Tuning a helical minibinder against a (2Fe-2S)-binding protein

A tryptophan on a strand, with an arginine immediately after it, is the landmark of this site, which is otherwise built mostly from loops carrying basic side chains, prolines and small aliphatic residues. The target is a (2Fe-2S)-binding protein from Alphaproteobacteria, possibly just one domain of it.

Target sequence: MSHTVVVQPSGISFEADSGETVMAAARRAGIKWPTVCGGHGECAVCFVELVDDDGLQPLTNPEKTVLGRSTNRPRHGGVLRMACQLRVDHDLEVWRIGIRPPKV

Starting binder, 83 residues: SYNNMYAILPEIRELIKEKAKQQGIQLSPEMIEKKMDAIKDLIIGYMEYPELVPIDELADDLHAAAGVISKQTLKDLIKKYLQ

Every structure and every change in binding here comes from a computer model's assessment of predicted interfaces, not from measurement.

The binder starts out docked mainly through its second and third helices. Its D41, D60 and D61 form salt bridges to the target's basic residues, while its L42 rests on target P34 and its A64 on target A44 and V45. All mutations are in the binder, and each mutant is compared with the baseline, the best design up to that point.

The first mutant combines L to D at position 42, Y to F at position 49 and D to S at position 61. The modelled interaction gets much weaker, with no reliable docking from which to read new contacts. In the baseline, L42 lies against target P34, D61 pairs with target R96, and Y49 has no consistent partner. A nonpolar contact and a charge pair are disturbed together, so the blame cannot be assigned.

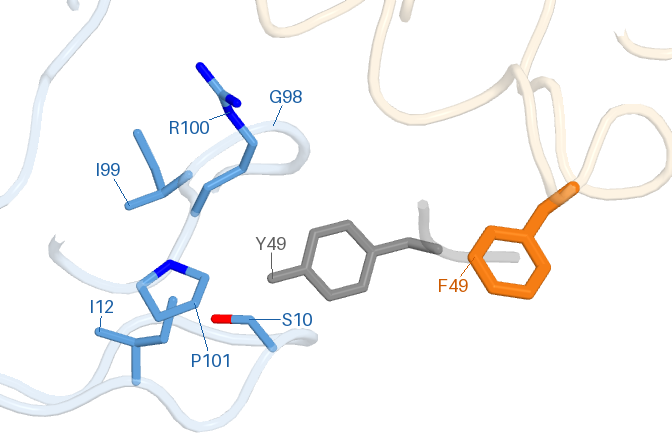
Y to F at position 49, overlaid on the baseline pose near target S10, I12 and R100, with the old side chain gray, the new one orange and target residues blue. Only one of the repeated predictions is pictured each time, with dashes for its possible hydrogen bonds; the text follows the consensus of the predictions, so the two can differ.

Pairing L to D at position 42 with P to L at position 54 also leaves the modelled interaction far weaker. Again the binder finds no convincing placement. Aspartate is a poor substitute for leucine against the ring of target P34. P54 only grazes target I97, but removing a proline could loosen the loop leading into helix 3, so either mutation may contribute.

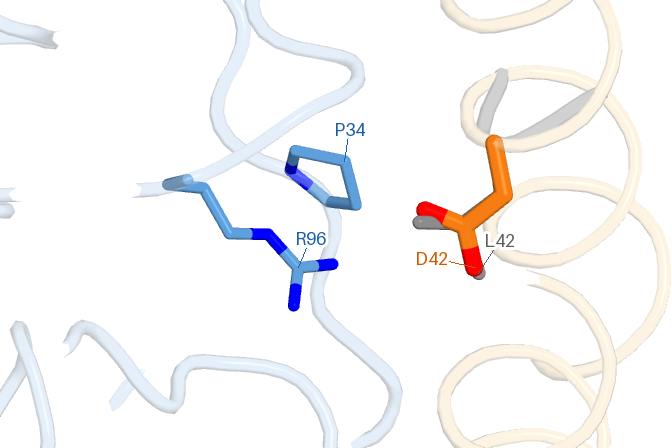
L to D at position 42, overlaid on the baseline pose beside target P34 and R96.

With L to V at position 42 and A to W at position 64, the modelled interaction weakens sharply and the docking is uncertain. Valine keeps the nonpolar character but may fall short of target P34. Alanine already sits against target A44 and V45, which suggests little room for an indole. The starting design remains the baseline.

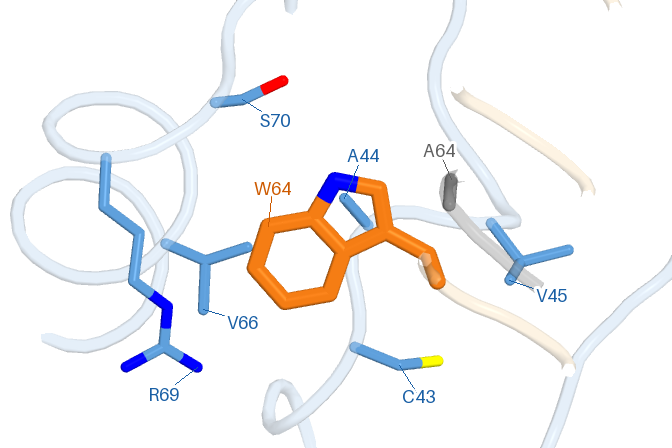
A to W at position 64, among target A44, V45, V66 and R69.

Next come K to R at position 34 and D to S at position 61, and the modelled interaction gets stronger. Where lysine only brushed target T35 and V36, arginine hydrogen-bonds to the V36 backbone. Serine trades the salt bridge with target R96 for a hydrogen bond, so a charge there seems dispensable. Elsewhere, binder D37 pairs with target K32, D41 packs against target R100 and L42 reaches target I97, while Y46 and E48 lose their packing on I97 and R100. Both mutations enter the baseline, with the credit undivided.

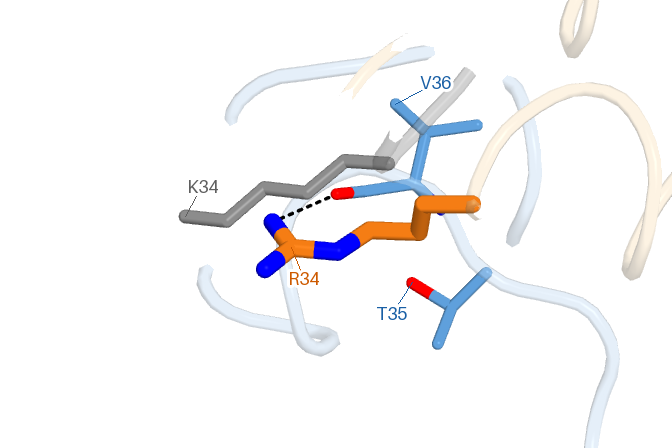
K to R at position 34, next to target T35 and V36.

A much weaker modelled interaction follows from L to P at position 52 with E to L at position 57. Proline gives up the leucine's contact with target W95. L57 lies against target R75 and I97, but cannot make the glutamate's hydrogen bond to target H76. Binder Y49 picks up I97, while L42 loses it and D41 slips off target R100. The new nonpolar contacts apparently do not repay these losses.

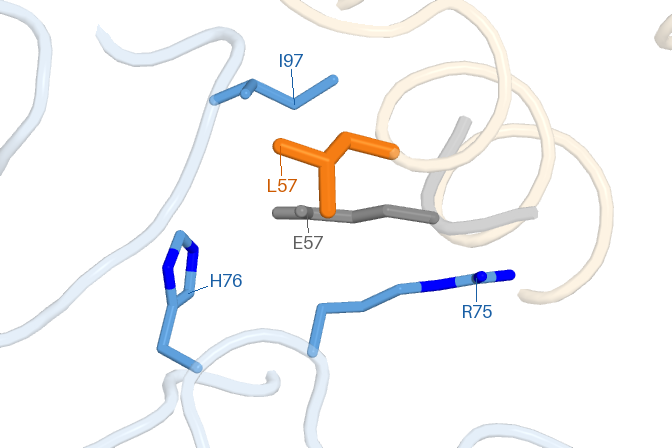
E to L at position 57, with target R75, H76 and I97.

Changing R to Y at position 34 and D to I at position 60 makes the modelled interaction far weaker, and no trustworthy pose emerges. The arginine that bonded to the backbone of target V36 is gone, as is the aspartate that sat against target N72 and paired with R75. Isoleucine offers that polar pair neither charge nor hydrogen bonds, a plausible cause, though the tyrosine may share it.

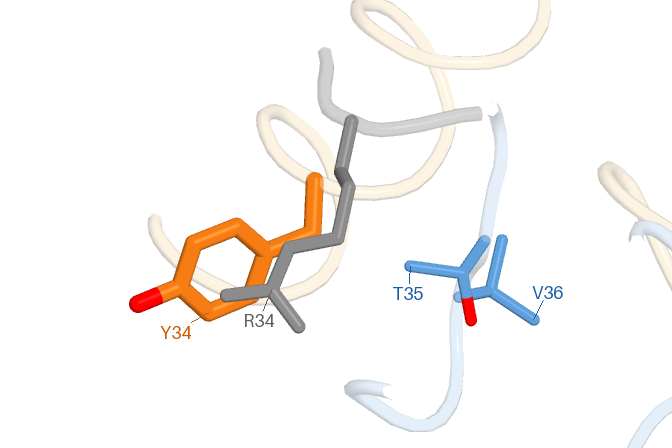
R to Y at position 34, beside target T35 and V36.

The following mutant carries D to E at position 56, I to V at position 69 and D to N at position 76. Its modelled interaction is stronger, for reasons the contacts do not reveal. E56 still lies along target R75 but lacks the aspartate's salt bridge, and positions 69 and 76 have no consistent partner before or after. All three mutations are carried forward.

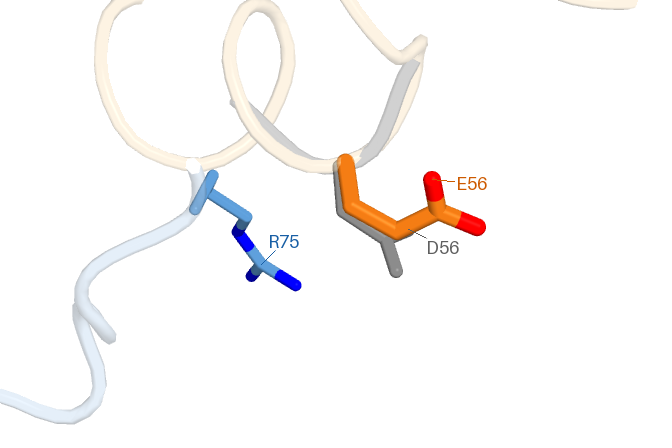
D to E at position 56, alongside target R75.

On this baseline, L to D at position 42 with Y to F at position 49 weakens the modelled interaction. This time the complex can be read: D42 leaves target P34, stays against I97 and forms a salt bridge with R96. F49 covers target P9 and S10, as the tyrosine now does. Binder L52 shifts from target W95 to P9, and D41 takes over from E48 as the charge partner of target R100. The new bridge to R96 may not cover the cost of stripping water from a carboxylate on a nonpolar patch.

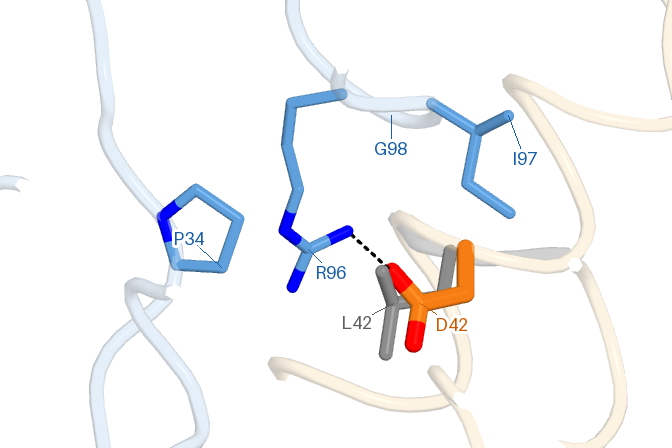
L to D at position 42, surrounded by target P34, R96, I97 and G98.

When E to K at position 11 accompanies Y to F at position 49, the modelled interaction gets stronger, and both mutations join the baseline. The contacts hardly explain it. Position 11, in helix 1, has no lasting contact with the target, F49 keeps the same partners, target P9 and S10, and binder K71 loses a hydrogen bond to target N72. The ring's hydroxyl appears unnecessary, which makes D42 the likelier liability in the previous mutant.

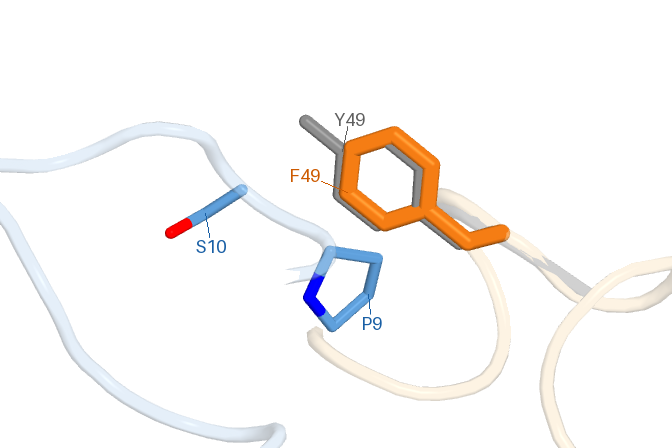
Y to F at position 49, against target P9 and S10.

Together, L to Y at position 42, A to L at position 65 and K to A at position 71 weaken the modelled interaction greatly. The docking becomes unreliable. Tyrosine may be too large where leucine fits against target P34 and I97, and L65 adds bulk where alanine just skims target V36 and V45. A71 also forfeits the lysine's hydrogen bonding to target T71, backbone included. Any of these could matter.

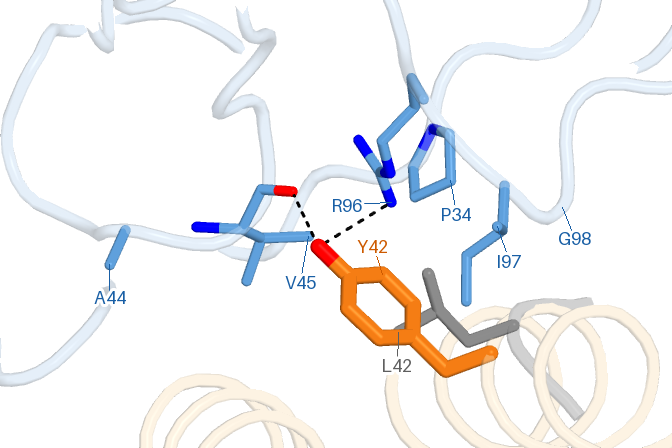
L to Y at position 42, near target P34, V45, R96 and I97.

For V to I at position 53 with P to S at position 54, the modelled interaction is weaker. Isoleucine keeps the valine's contact with target I97 and extends to P9 and W95, while serine, like proline, only grazes target R75. Binder K71 regains target N72, but L52 and E57 both lose their hold on target W95. The larger residue may displace its neighbors, or the loop may miss its proline.

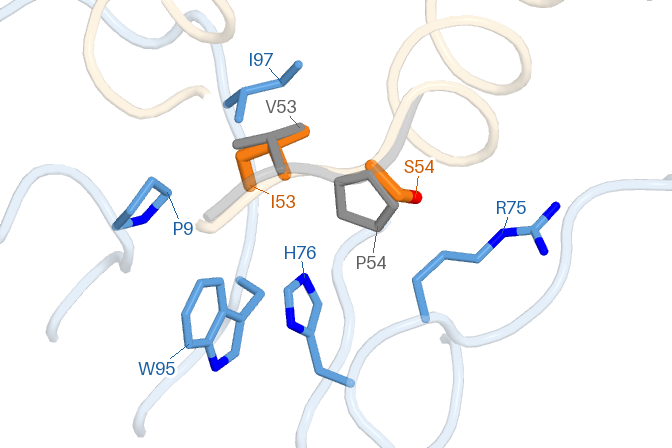
V to I at position 53 and P to S at position 54, with target P9, R75, H76, W95 and I97.

The modelled interaction gets far weaker with V to F at position 53 and D to Q at position 60. No dependable pose remains. Phenylalanine may overfill the valine's place against target I97. In the baseline, D60 touches target N72, hydrogen-bonds to the R73 backbone and pairs with R75; glutamine is longer and neutral, and cannot supply that salt bridge.

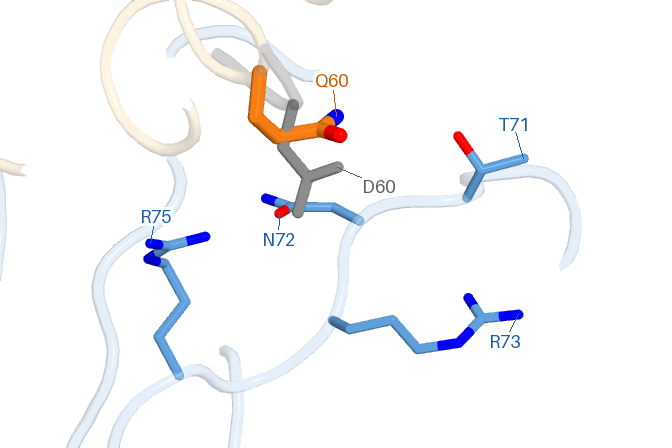
D to Q at position 60, facing target T71, N72, R73 and R75.

V to A at position 53 with E to K at position 57 likewise gives a much weaker modelled interaction, without a settled binding mode. Alanine offers target I97 less surface. Lysine replaces a glutamate that hydrogen-bonds to target H76 and W95, and brings positive charge close to target R75, where repulsion is a reasonable guess.

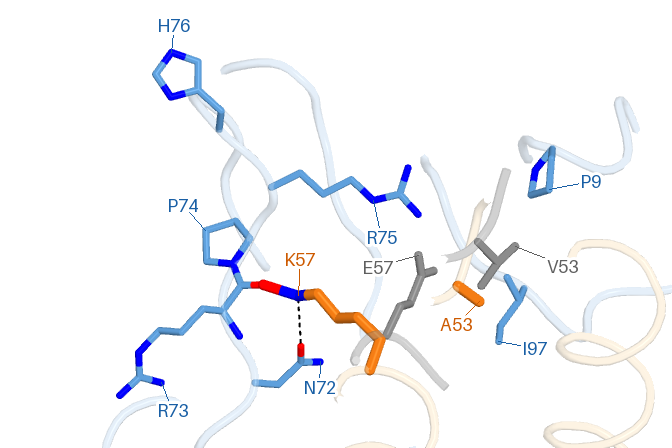
E to K at position 57 and V to A at position 53, near target R75, H76 and I97.

Mutating E to D at position 48 and L to Y at position 52 makes the modelled interaction weaker. The shorter acid loses the salt bridge to target R100, although binder D41 gains one. Tyrosine keeps the contact with target W95 and adds P9, but binder E57 and S61 lose their hydrogen bonds to W95 and R96. Lost reach and added bulk are both possible causes.

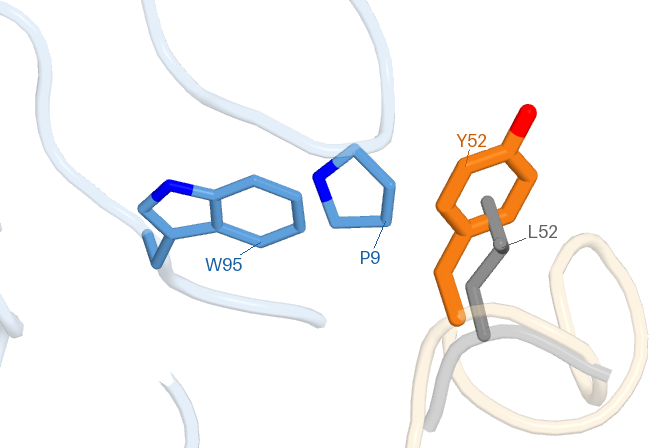
L to Y at position 52, by target P9 and W95.

Another mutant has R to Q at position 34 and E to Q at position 56, and the modelled interaction weakens. Locally little seems lost: R34 by now only skims target T35 and V36, Q34 sits against V36, and Q56 stays on target R75. Farther off, binder K71 regains target N72, while L52 and E57 lose W95. Removing a charge beside R75 may matter, but the link to W95 is unexplained.

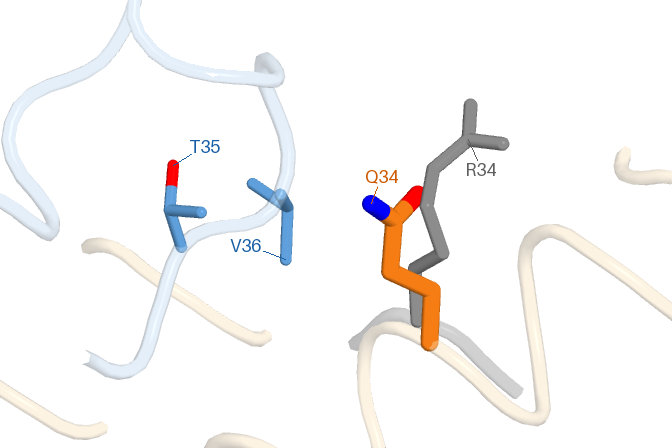
R to Q at position 34, near target T35 and V36.

With I to D at position 44 and H to N at position 63, the modelled interaction becomes much weaker. Position 44 only grazes target R100 with either side chain, and N63 loses the histidine's light touch on target T71. The larger changes lie elsewhere: binder D37 loses its bridge to target K32, D41 moves from packing on R100 to K32, and L42 leaves target I97. Aspartate may unsettle helix 2, though that is an inference.

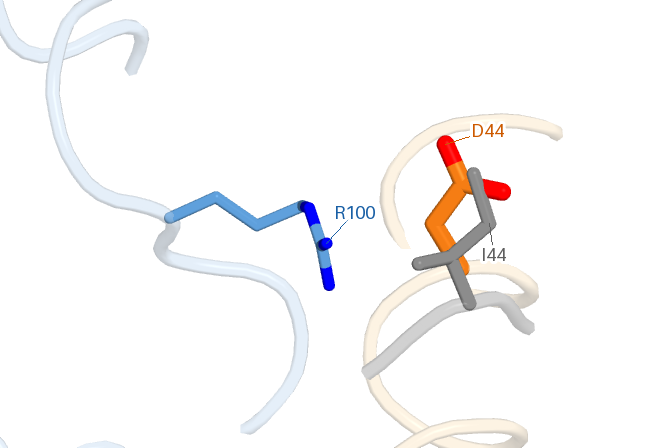
I to D at position 44, next to target R100.

The best design overall is therefore the baseline carrying K11, R34, F49, E56, S61, V69 and N76. Its modelled interaction is much stronger than the starting design's, and its interface is predicted with confidence.

Final binder: SYNNMYAILPKIRELIKEKAKQQGIQLSPEMIERKMDAIKDLIIGYMEFPELVPIEELADSLHAAAGVVSKQTLKNLIKKYLQ

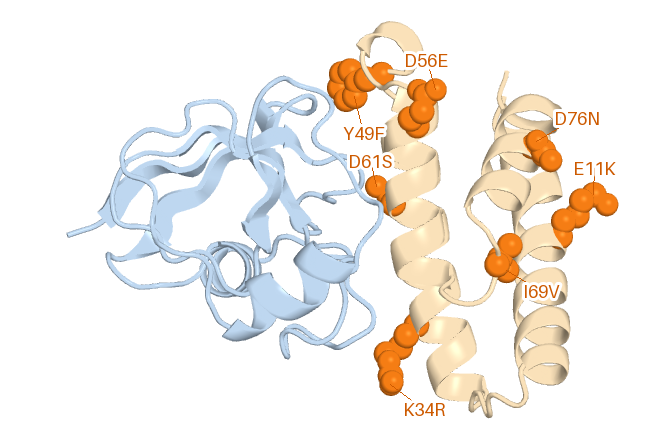
The whole final complex, with the target pale blue, the binder pale orange and side chains that differ from the start as orange spheres.

The predictions favor a binder with modest nonpolar side chains framed by acids. The nonpolar set is L42 on target P34 and I97, F49 on P9 and S10, L52 on W95, V53 on I97, and a small A64 against A44 and V45. Among the acids, binder D37 and D41 pair with target K32, E48 reaches R100, E57 hydrogen-bonds to H76 and W95, and D60 engages N72, R73 and R75, with E56 alongside. A neutral hydrogen bond from binder S61 suffices for target R96, while binder K35 rests on target V36 and binder K71 bonds to target T71.

The predictions disfavor replacing L42, resizing positions 52, 53 or 64, removing the acid at 57 or 60, shortening E48, or putting aspartate at 44. Since the mutations always come in groups, these are patterns across mutants, and none is an isolated effect. Extra contacts are a poor guide here: the predictions favor designs that keep the arrangement around target W95, I97 and R75 intact.